# Substitutions in a nanobody designed against an autophagy-related protein

The starting design is a 120-residue nanobody (VHH) that sits against its target, an autophagy-related protein, using all three complementarity-determining regions (CDRs) and part of its framework.

Target sequence: MKSSFKETHAFLKRKSESELIRAQYPDRIPIICERAENSDIAEIDKIKYMVPYDLTVGQFAYVIRKRIKLESQKALFIFIDEILPPAGGLMSAIYAEHRDQDGFLYVKYSGENTFGAA

Starting nanobody: QVQLQESGGGLVQPGGSLRLSCAASGSSSSFDDEGWYRQDPGKGRELVALIFSNGIADYAGSVKGRFTISRDNAKNTVYLEMSSLKPEDTAVYYCNAEEFSRSRGFQDFWGQGTQVTVSS

In silico complex, binder last:
């Protein structure tokens, strides 16, 4: 079982890091992106992102597809708080609504459109 | 066209040190982040160290305290200072750069890799 960012990093350290990012990089959204549990999709090699304020969900999904080298015919789903946001939604709007108390936006990706399915 | 060239790999004994370099050339723009990744044969790449354009760095837990990533903007070069090297650090090390451009969209660039071997 792989350990998540939250499981391997103390809350105060995560919060300090996100606050530093926001202070020094105010036009970017700090994101932690990890593979959803029980997904058969490839694991991503880079989980931490600082994305532009105007990046859409669909554009972020494209970043993830490239990083995991997902074949173009295979599905990729992005979840935030177990919800599938619309592809045209802005990551910055989602950040304002769904950021964690530590200041990061947590994103999960899966090859299946049902979050957490066993 | 942007090209990334790694150098500095080699054979070193356990406890030794190496410095890897990644020089960017061509019509390069400001990258949003740059990093070092490593890969054993037949396995996926894993993040070693990441540096963002504002200087914030991030490290894999297995190398934290032993490796340091840094950037020389004048030379357009990223470095990985590796110390206290262990046999498990043996891998091909790749440089990566990413750019979020409003005109060109998301782009990522990879170097060819440089071998690091830690063996007695």
């Amino acid at each position: 079982m792989k350990s998540s960012f939250k499981e391997t990093h103390a809350f105060l350290k995560r919060k300090s890091e996100s606050e530093l990012i926001r202070a020094q990089y105010p036009d970017r959204i700090p994101i932690i992106c990890e593979r959803a549990e029980n997904s058969d999709i490839a694991e991503i090699d880079k989980i931490k992102y600082m994305v532009p304020y105007d990046l859409t969900v669909g554009q972020f999904a494209y970043v993830i597809r490239k990083r995991i080298k997902l074949e173009s015919q295979k599905a990729l789903f992005i979840f935030i708080d177990e919800i599938l946001p619309p592809a045209g939604g802005l990551m910055s709007a989602i950040y304002a609504e769904h950021r964690d108390q530590d200041g990061f936006l947590y994103v999960k990706y899966s090859g299946e459109n049902t979050f957490g399915a066993a | 066209q942007v090209q990334l060239q790694e150098s500095g790999g080699g054979l070193v004994q356990p406890g030794g040190s190496l410095r890897l370099s990644c020089a960017a050339s061509g019509s390069s723009s400001s990258f949003d982040d740059e990093g070092w990744y490593r890969q054993d044969p037949g396995k996926g790449r894993e993040l070693v160290a990441l540096i963002f354009s504002n200087g914030i760095a991030d490290y894999a837990g297995s190398v934290k305290g032993r490796f340091t990533i840094s950037r020389d903007n004048a030379k357009n070069t990223v470095y990985l200072e590796m110390s206290s090297l262990k046999p498990e650090d043996t891998a091909v090390y790749y440089c990566n750069a990413e750019e979020f451009s409003r005109s060109r969209g998301f782009q990522d660039f990879w170097g060819q890799g440089t071998q690091v071997t830690v063996s007695s």

Residues are numbered sequentially along each chain, not by an antibody convention. In CDR1, Asp32 and Asp33 form salt bridges with target Arg28 and Lys46, respectively. CDR2 lays Phe52 against target Lys48 and Met50, and Ile56 against target Leu20 and Ile21. CDR3 places Phe100 and Phe106 on a largely nonpolar surface that includes target Leu55, Tyr62 and Val63, while its Glu98, Arg102 and Asp108 pair with opposite charges on the target.

All structures and outcomes described here come from computation, and none has been checked in the laboratory. Each variant is built on and compared with the working design, the best one so far, which is initially the starting nanobody.

## Asp32Arg + Ser53Asn

The combination Asp32Arg + Ser53Asn is predicted to be severely damaging. In the working design, Asp32 in CDR1 pairs with target Arg28, and Ser53 in CDR2 hydrogen-bonds to target Tyr25. The variant cannot be placed reliably on the target. Repulsion between two arginines is a plausible cause, although the longer side chain at position 53 may also contribute.

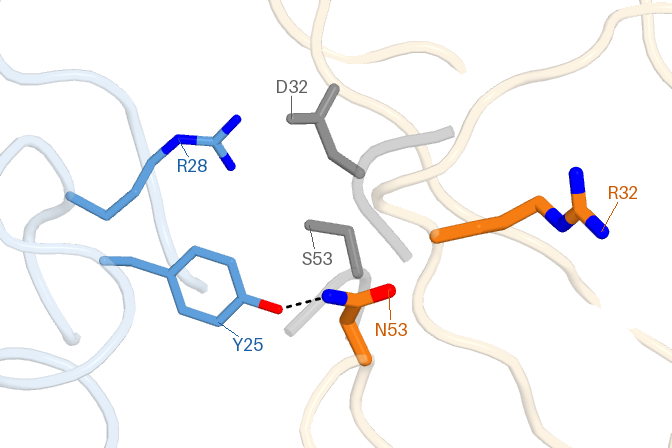
Asp32Arg and Ser53Asn are shown near target Tyr25 and Arg28, with old side chains in gray, new ones in orange and target residues in blue. These views use one predicted model apiece and draw its polar contacts as dashes; the text follows the consensus of the predictions, so the two can differ.

## Phe52Asp + Arg102Asn

For Phe52Asp + Arg102Asn, the predicted effect is strongly negative. A small acid replaces the CDR2 ring that rests on target Lys48 and Met50, and CDR3 loses the positive charge that pairs with target Asp54. No dependable binding mode emerges, and either loss could be responsible.

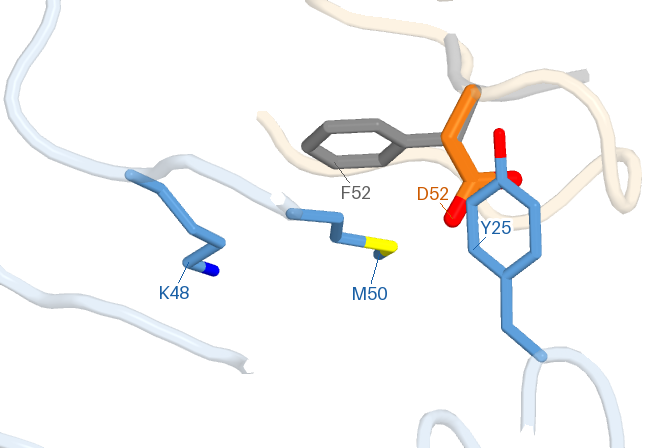
Phe52Asp is overlaid on the earlier pose beside target Tyr25, Lys48 and Met50.

## Phe52His + Phe100His

Phe52His + Phe100His is far inferior by the score. Binder Phe52 lies on target Lys48 and Met50, while Phe100 nestles among target Val51, Pro52, Leu55 and Val63. Histidine is also aromatic, but it is smaller and more polar, which probably suits these surfaces poorly. The variant's position is too uncertain to show new contacts.

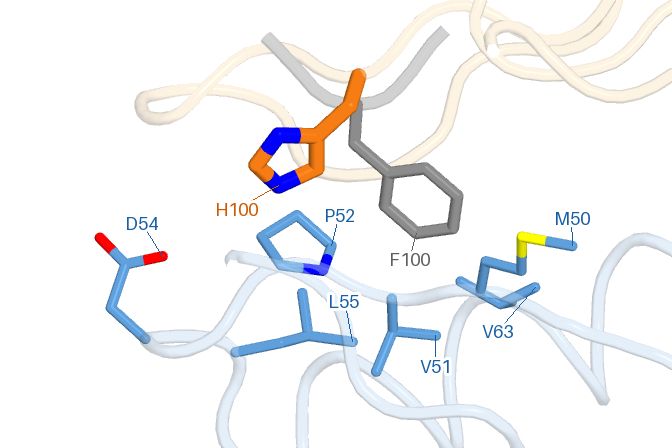
Phe100His is superposed on the earlier pose among target Val51, Pro52, Leu55 and Val63.

## Asp58Asn + Asp108Ser

Neutralizing two acids with Asp58Asn + Asp108Ser is predicted to be very harmful. Asp58 in CDR2 forms a salt bridge with target Lys48, as Asp108 in CDR3 does with target Lys66, and without them no convincing complex is found. Binder Asp58 also lies near the like-charged target Glu17, but any relief of that repulsion appears to be outweighed.

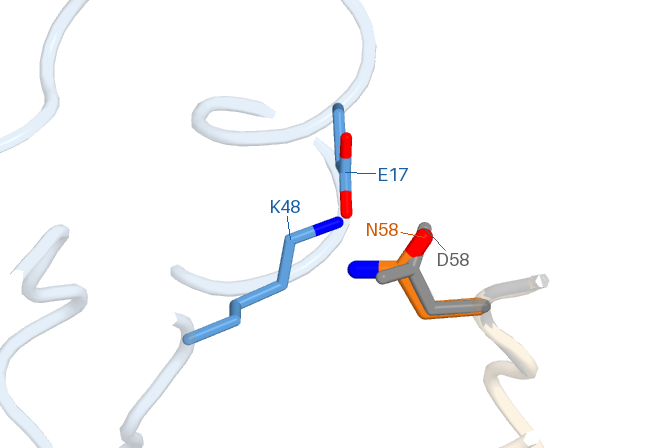
Asp58Asn is laid onto the earlier pose with target Glu17 and Lys48.

## Asp33Trp

Asp33Trp has a large negative predicted effect. The CDR1 aspartate pairs with target Lys46, whereas the tryptophan variant has no well-defined placement. As this is the only substitution, the result suggests that the salt bridge matters, though the bulk of the indole ring may add to the penalty.

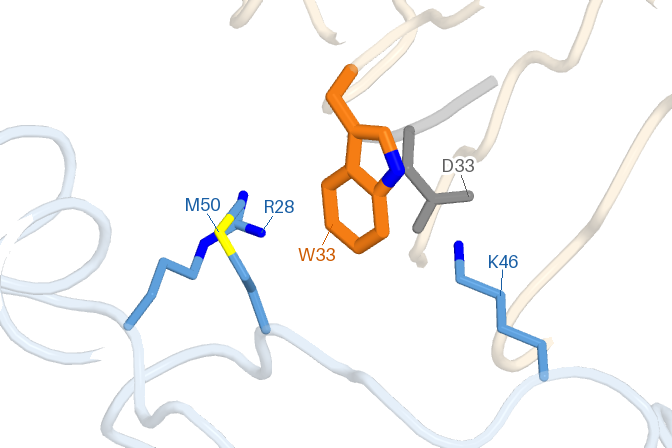
Asp33Trp is shown with target Arg28, Lys46 and Met50.

## Leu50Tyr

Leu50Tyr in CDR2 is inferior to the working design by the score. Leucine touches target Lys46; tyrosine keeps that contact, reaches target Lys48 and hydrogen-bonds to its backbone. Binder Leu47 also gains contact with target Asp45 and Lys46, and binder Asn54 gains a backbone hydrogen bond with target Tyr25.

However, framework Tyr37 no longer rests against target Asp45 and Arg67, and binder Asn96 loses its hydrogen bond to that arginine. The larger ring seems to shift the interface at a cost that its new contacts do not repay.

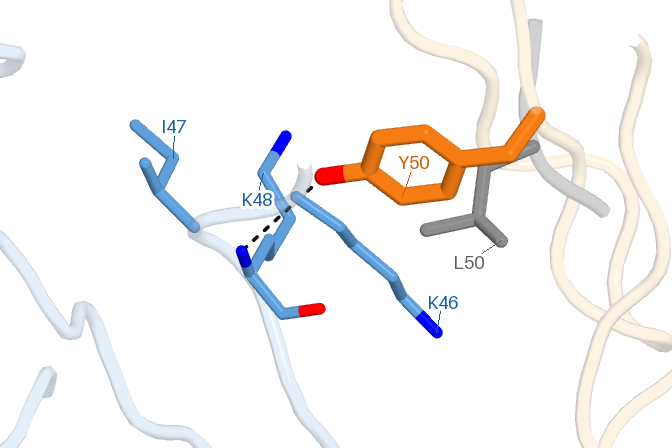
Leu50Tyr appears alongside target Lys46, Ile47 and Lys48.

## Asp33Phe + Leu50Val

Together, Asp33Phe + Leu50Val are predicted to be highly damaging. Both original residues engage target Lys46, the aspartate through charge and the leucine through nonpolar contact. Removing the acid while shortening the leucine probably leaves that lysine poorly matched, and the variant has no reliable orientation on the target.

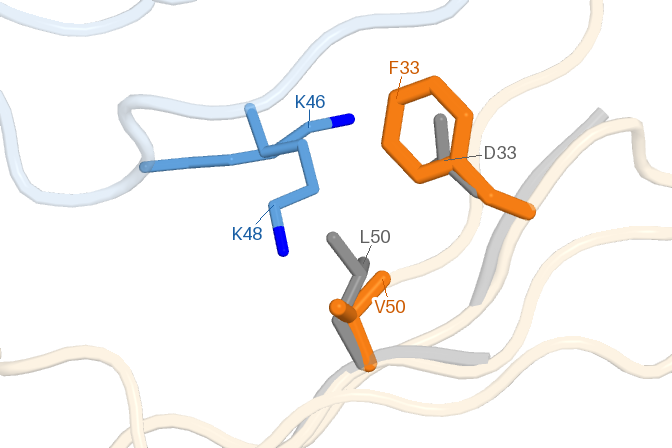
Asp33Phe and Leu50Val are overlaid on the earlier pose near target Lys46 and Lys48.

## Asp32Thr + Asp33Pro

By the score, Asp32Thr + Asp33Pro is greatly inferior. CDR1 gives up the acids that pair with target Arg28 and Lys46, and the modelled complex becomes uncertain. Lost charge pairing is the simplest interpretation, although proline could also distort the loop by restricting its backbone.

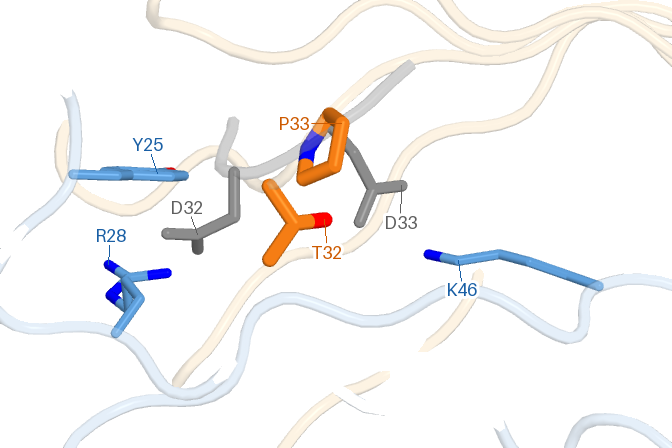
Asp32Thr and Asp33Pro are superposed on the earlier pose with target Tyr25, Arg28 and Lys46.

## Phe106Lys

The CDR3 substitution Phe106Lys is predicted to be severely harmful. Phenylalanine lies along a target helix, against Tyr62, Val63 and Lys66, while the lysine variant yields no trustworthy pose. A flexible, charged chain probably cannot replace the ring's broad nonpolar face, and it may also be repelled by target Lys66.

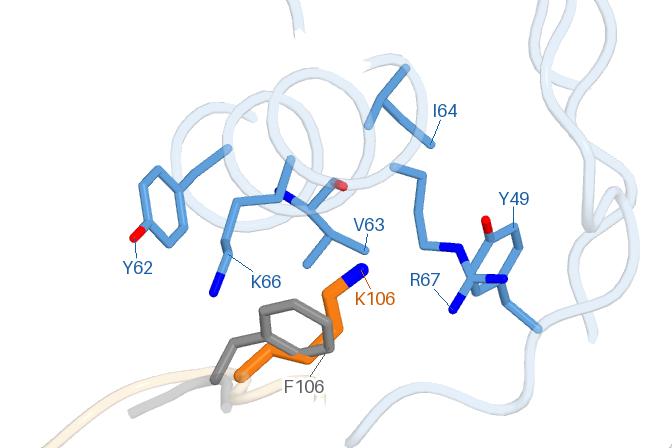
Phe106Lys is laid onto the earlier pose beside target Tyr62, Val63, Lys66 and Arg67.

## Asp33Ser + Phe52Ile

The predicted effect of Asp33Ser + Phe52Ile is sharply negative, so the starting nanobody remains the working design. Serine cannot reproduce the salt bridge to target Lys46, and branched isoleucine lacks the flat face that meets target Lys48 and Met50. The variant has no clear binding mode, and the two effects cannot be separated.

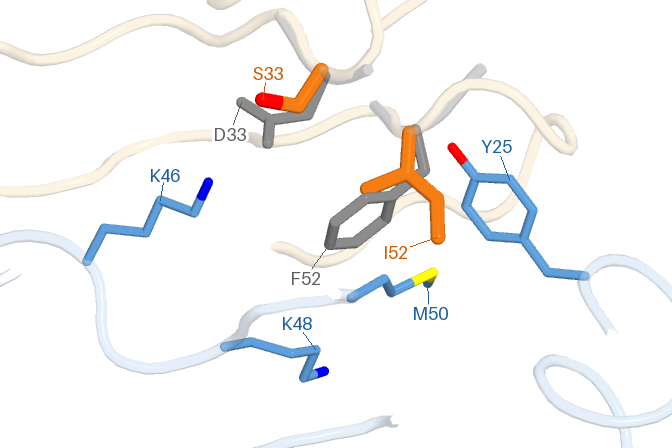
Asp33Ser and Phe52Ile are overlaid on the earlier pose with target Tyr25, Lys46, Lys48 and Met50.

## Phe106Tyr

The CDR3 substitution Phe106Tyr is predicted to be advantageous and enters the working design. Tyrosine retains the ring and its contacts with target Tyr62, Val63 and Lys66. Elsewhere, binder Tyr37 loses its packing against target Arg67. A hydroxyl may suit a site bordered by polar groups, but no new hydrogen bond appears, so the contacts do not explain the gain.

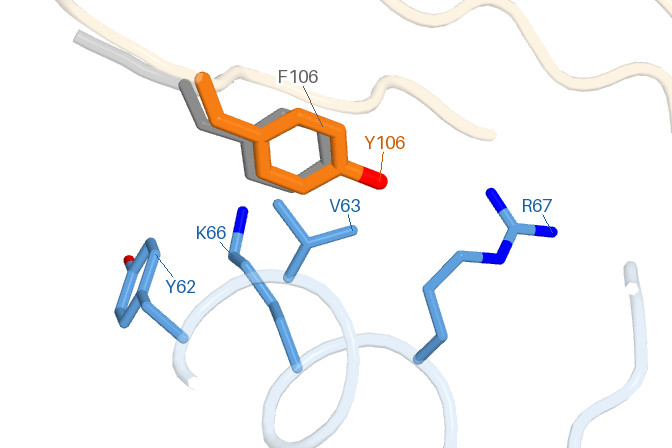
Phe106Tyr is shown against target Tyr62, Val63, Lys66 and Arg67.

## Tyr106Gln

Tyr106Gln is far inferior by the score to the new working design. Glutamine still touches target Val63 and makes side-chain and backbone hydrogen bonds to target Lys66, but the ring's packing against target Tyr62 and Lys66 is gone. Binder Glu98 also stops lying against target Lys46. Together with the lysine variant, this suggests that polar interactions do not compensate for an aromatic ring on this helix.

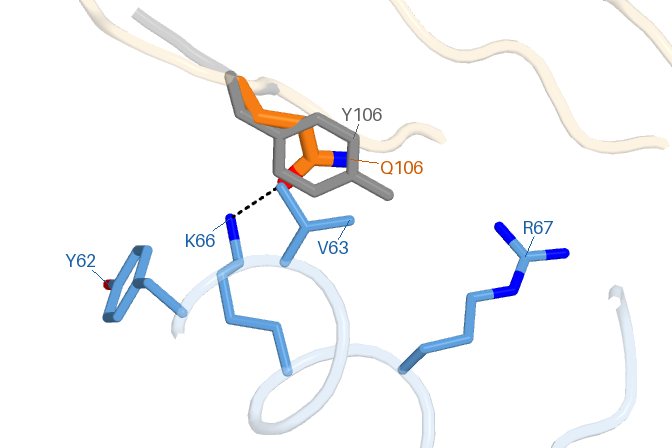
Tyr106Gln is shown against target Tyr62, Val63, Lys66 and Arg67.

## Phe52Leu

Phe52Leu is predicted to be very damaging. With leucine replacing the ring that covers target Lys48 and Met50, the nanobody can no longer be positioned with confidence. This variant isolates position 52 and implies that hydrophobicity alone is insufficient there: the size and flatness of phenylalanine probably matter too.

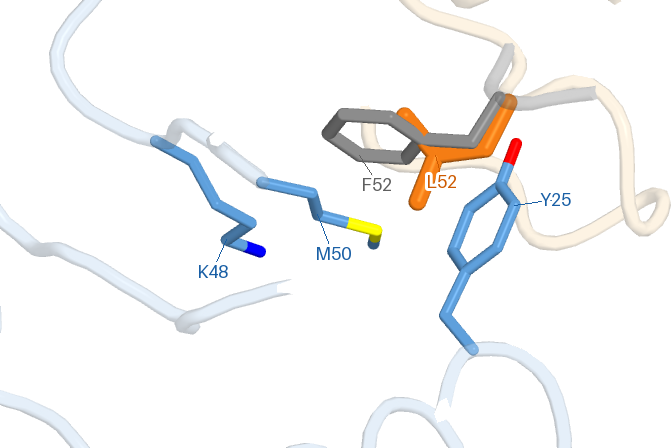
Phe52Leu is superposed on the earlier pose near target Tyr25, Lys48 and Met50.

## Asn54Gln

Asn54Gln in CDR2 is predicted to be tolerated, but it offers no clear gain and is not kept. Both amides rest against target Tyr25, and glutamine adds a backbone hydrogen bond to it. Binder Phe52 and Ile56 gain contacts with target Tyr25 and Gln24, respectively. In exchange, binder Ser53 loses its hydrogen bond to target Tyr25, and binder Phe100 loses contact with target Val63. These changes appear roughly to cancel.

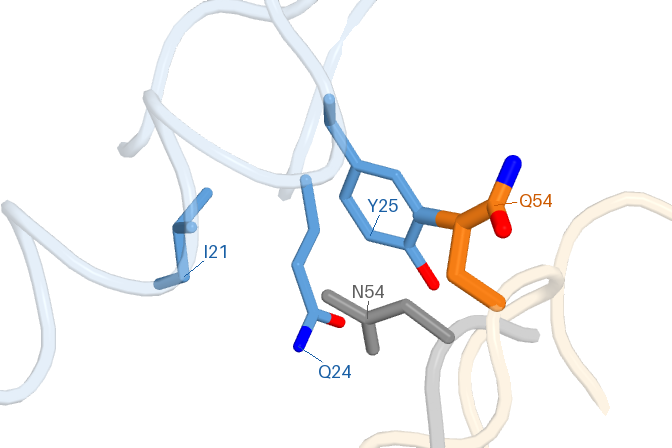
Asn54Gln appears beside target Ile21, Gln24 and Tyr25.

## Glu34Leu + Asn54Ser

Glu34Leu + Asn54Ser is superior by the score, and both substitutions join the working design. Binder Ser54 stays against target Tyr25 and adds a backbone hydrogen bond to it. Binder Ile56 and Asp58 gain packing with target Gln24 and Lys48, respectively, while binder Phe100 loses touch with target Val63.

Position 34 in CDR1 makes no persistent target contact as either glutamate or leucine. This variant alone cannot show which substitution provides the benefit.

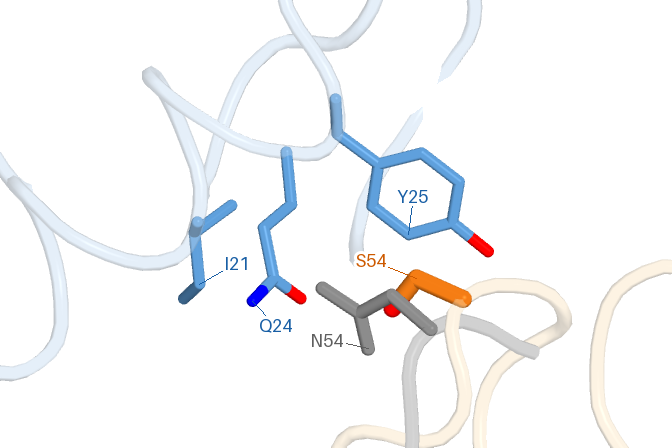
Asn54Ser is shown with target Ile21, Gln24 and Tyr25.

## Ser54Asn

The reversion Ser54Asn is predicted to be harmless but no improvement, so serine stays. Asparagine still rests on target Tyr25 and trades the backbone hydrogen bond for a hydrogen bond to target Gln24, which binder Ile56 no longer touches.

Because this variant retains binder Leu34 and fares about as well, the preceding gain probably owes more to Glu34Leu. An indirect effect on loop shape or local charge is possible, but the contacts do not establish one.

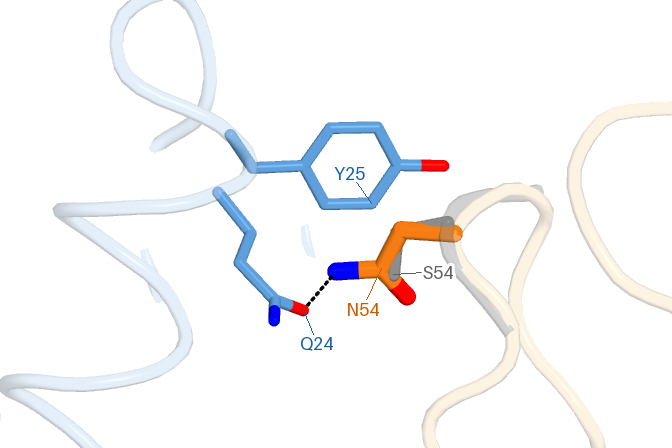
Ser54Asn appears next to target Gln24 and Tyr25.

## Phe52Arg + Ser53Thr

Phe52Arg + Ser53Thr has a strongly negative predicted effect and is not retained. In the working design, Phe52 contacts target Tyr25, Lys48 and Met50, and binder Ser53 hydrogen-bonds to that tyrosine through both side chain and backbone. The variant adopts a different pose, in which Arg52 only grazes target Ile21 and Met50 and binder Thr53 has no lasting contact. Loss of the phenyl ring would fit the other results at position 52, although threonine may contribute.

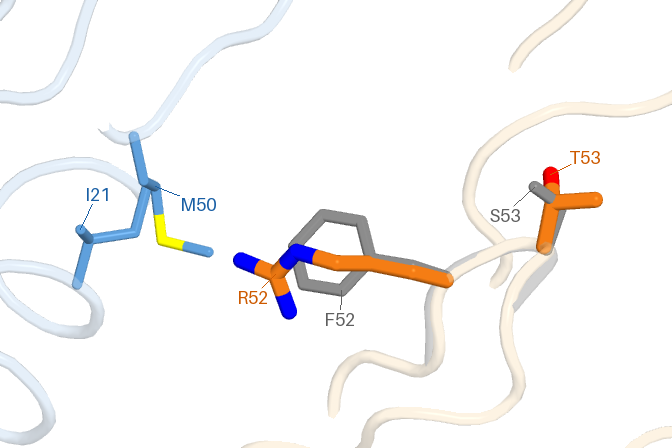
Phe52Arg and Ser53Thr are shown near target Ile21 and Met50, with the old binder laid onto the new pose.

## Glu34Leu + Asn54Ser + Phe106Tyr

The best design overall carries Glu34Leu + Asn54Ser + Phe106Tyr. It is far superior to the starting nanobody by the score, and its interface is predicted with confidence.

Final nanobody: QVQLQESGGGLVQPGGSLRLSCAASGSSSSFDDLGWYRQDPGKGRELVALIFSSGIADYAGSVKGRFTISRDNAKNTVYLEMSSLKPEDTAVYYCNAEEFSRSRGYQDFWGQGTQVTVSS

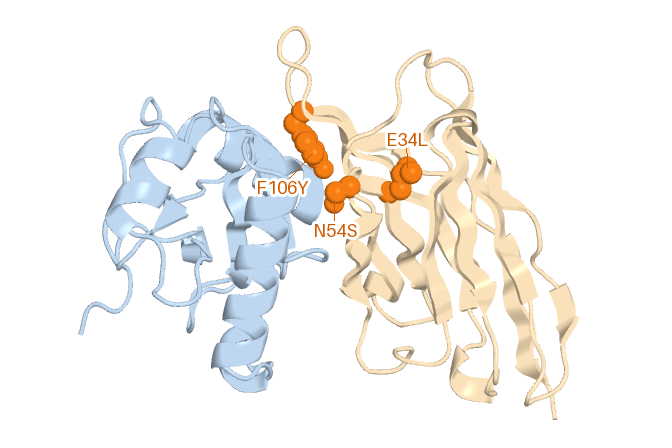
The whole final complex shows the target in pale blue and the binder in pale orange, with side chains that differ from the start as orange spheres.

## What the predictions favor

The predictions favor aromatic side chains on the target's nonpolar patches. Binder position 52, facing target Tyr25, Lys48 and Met50, does best as phenylalanine, and even leucine is a poor replacement. Position 106 prefers a ring against target Tyr62, Val63 and Lys66, with tyrosine ahead of phenylalanine. Binder Phe100 covers target Val51, Pro52 and Leu55 and seems worth keeping, though it is changed only in a pair.

Around these rings, the mostly basic target surface favors acids. The most direct evidence is for binder Asp33 opposite target Lys46. Binder Asp32, Asp58 and Asp108, like Arg102 opposite target Asp54, are supported by paired substitutions, and binder Glu98 only by its modelled salt bridges. Binder position 54 accepts serine, asparagine or glutamine, and leucine appears preferable to glutamate at position 34 despite making no steady target contact.

The predictions argue against removing the salt bridges, replacing the rings with polar or aliphatic side chains, and enlarging binder Leu50 to tyrosine. At positions 50 and 106, new hydrogen bonds do not appear to make up for the established contacts that are lost.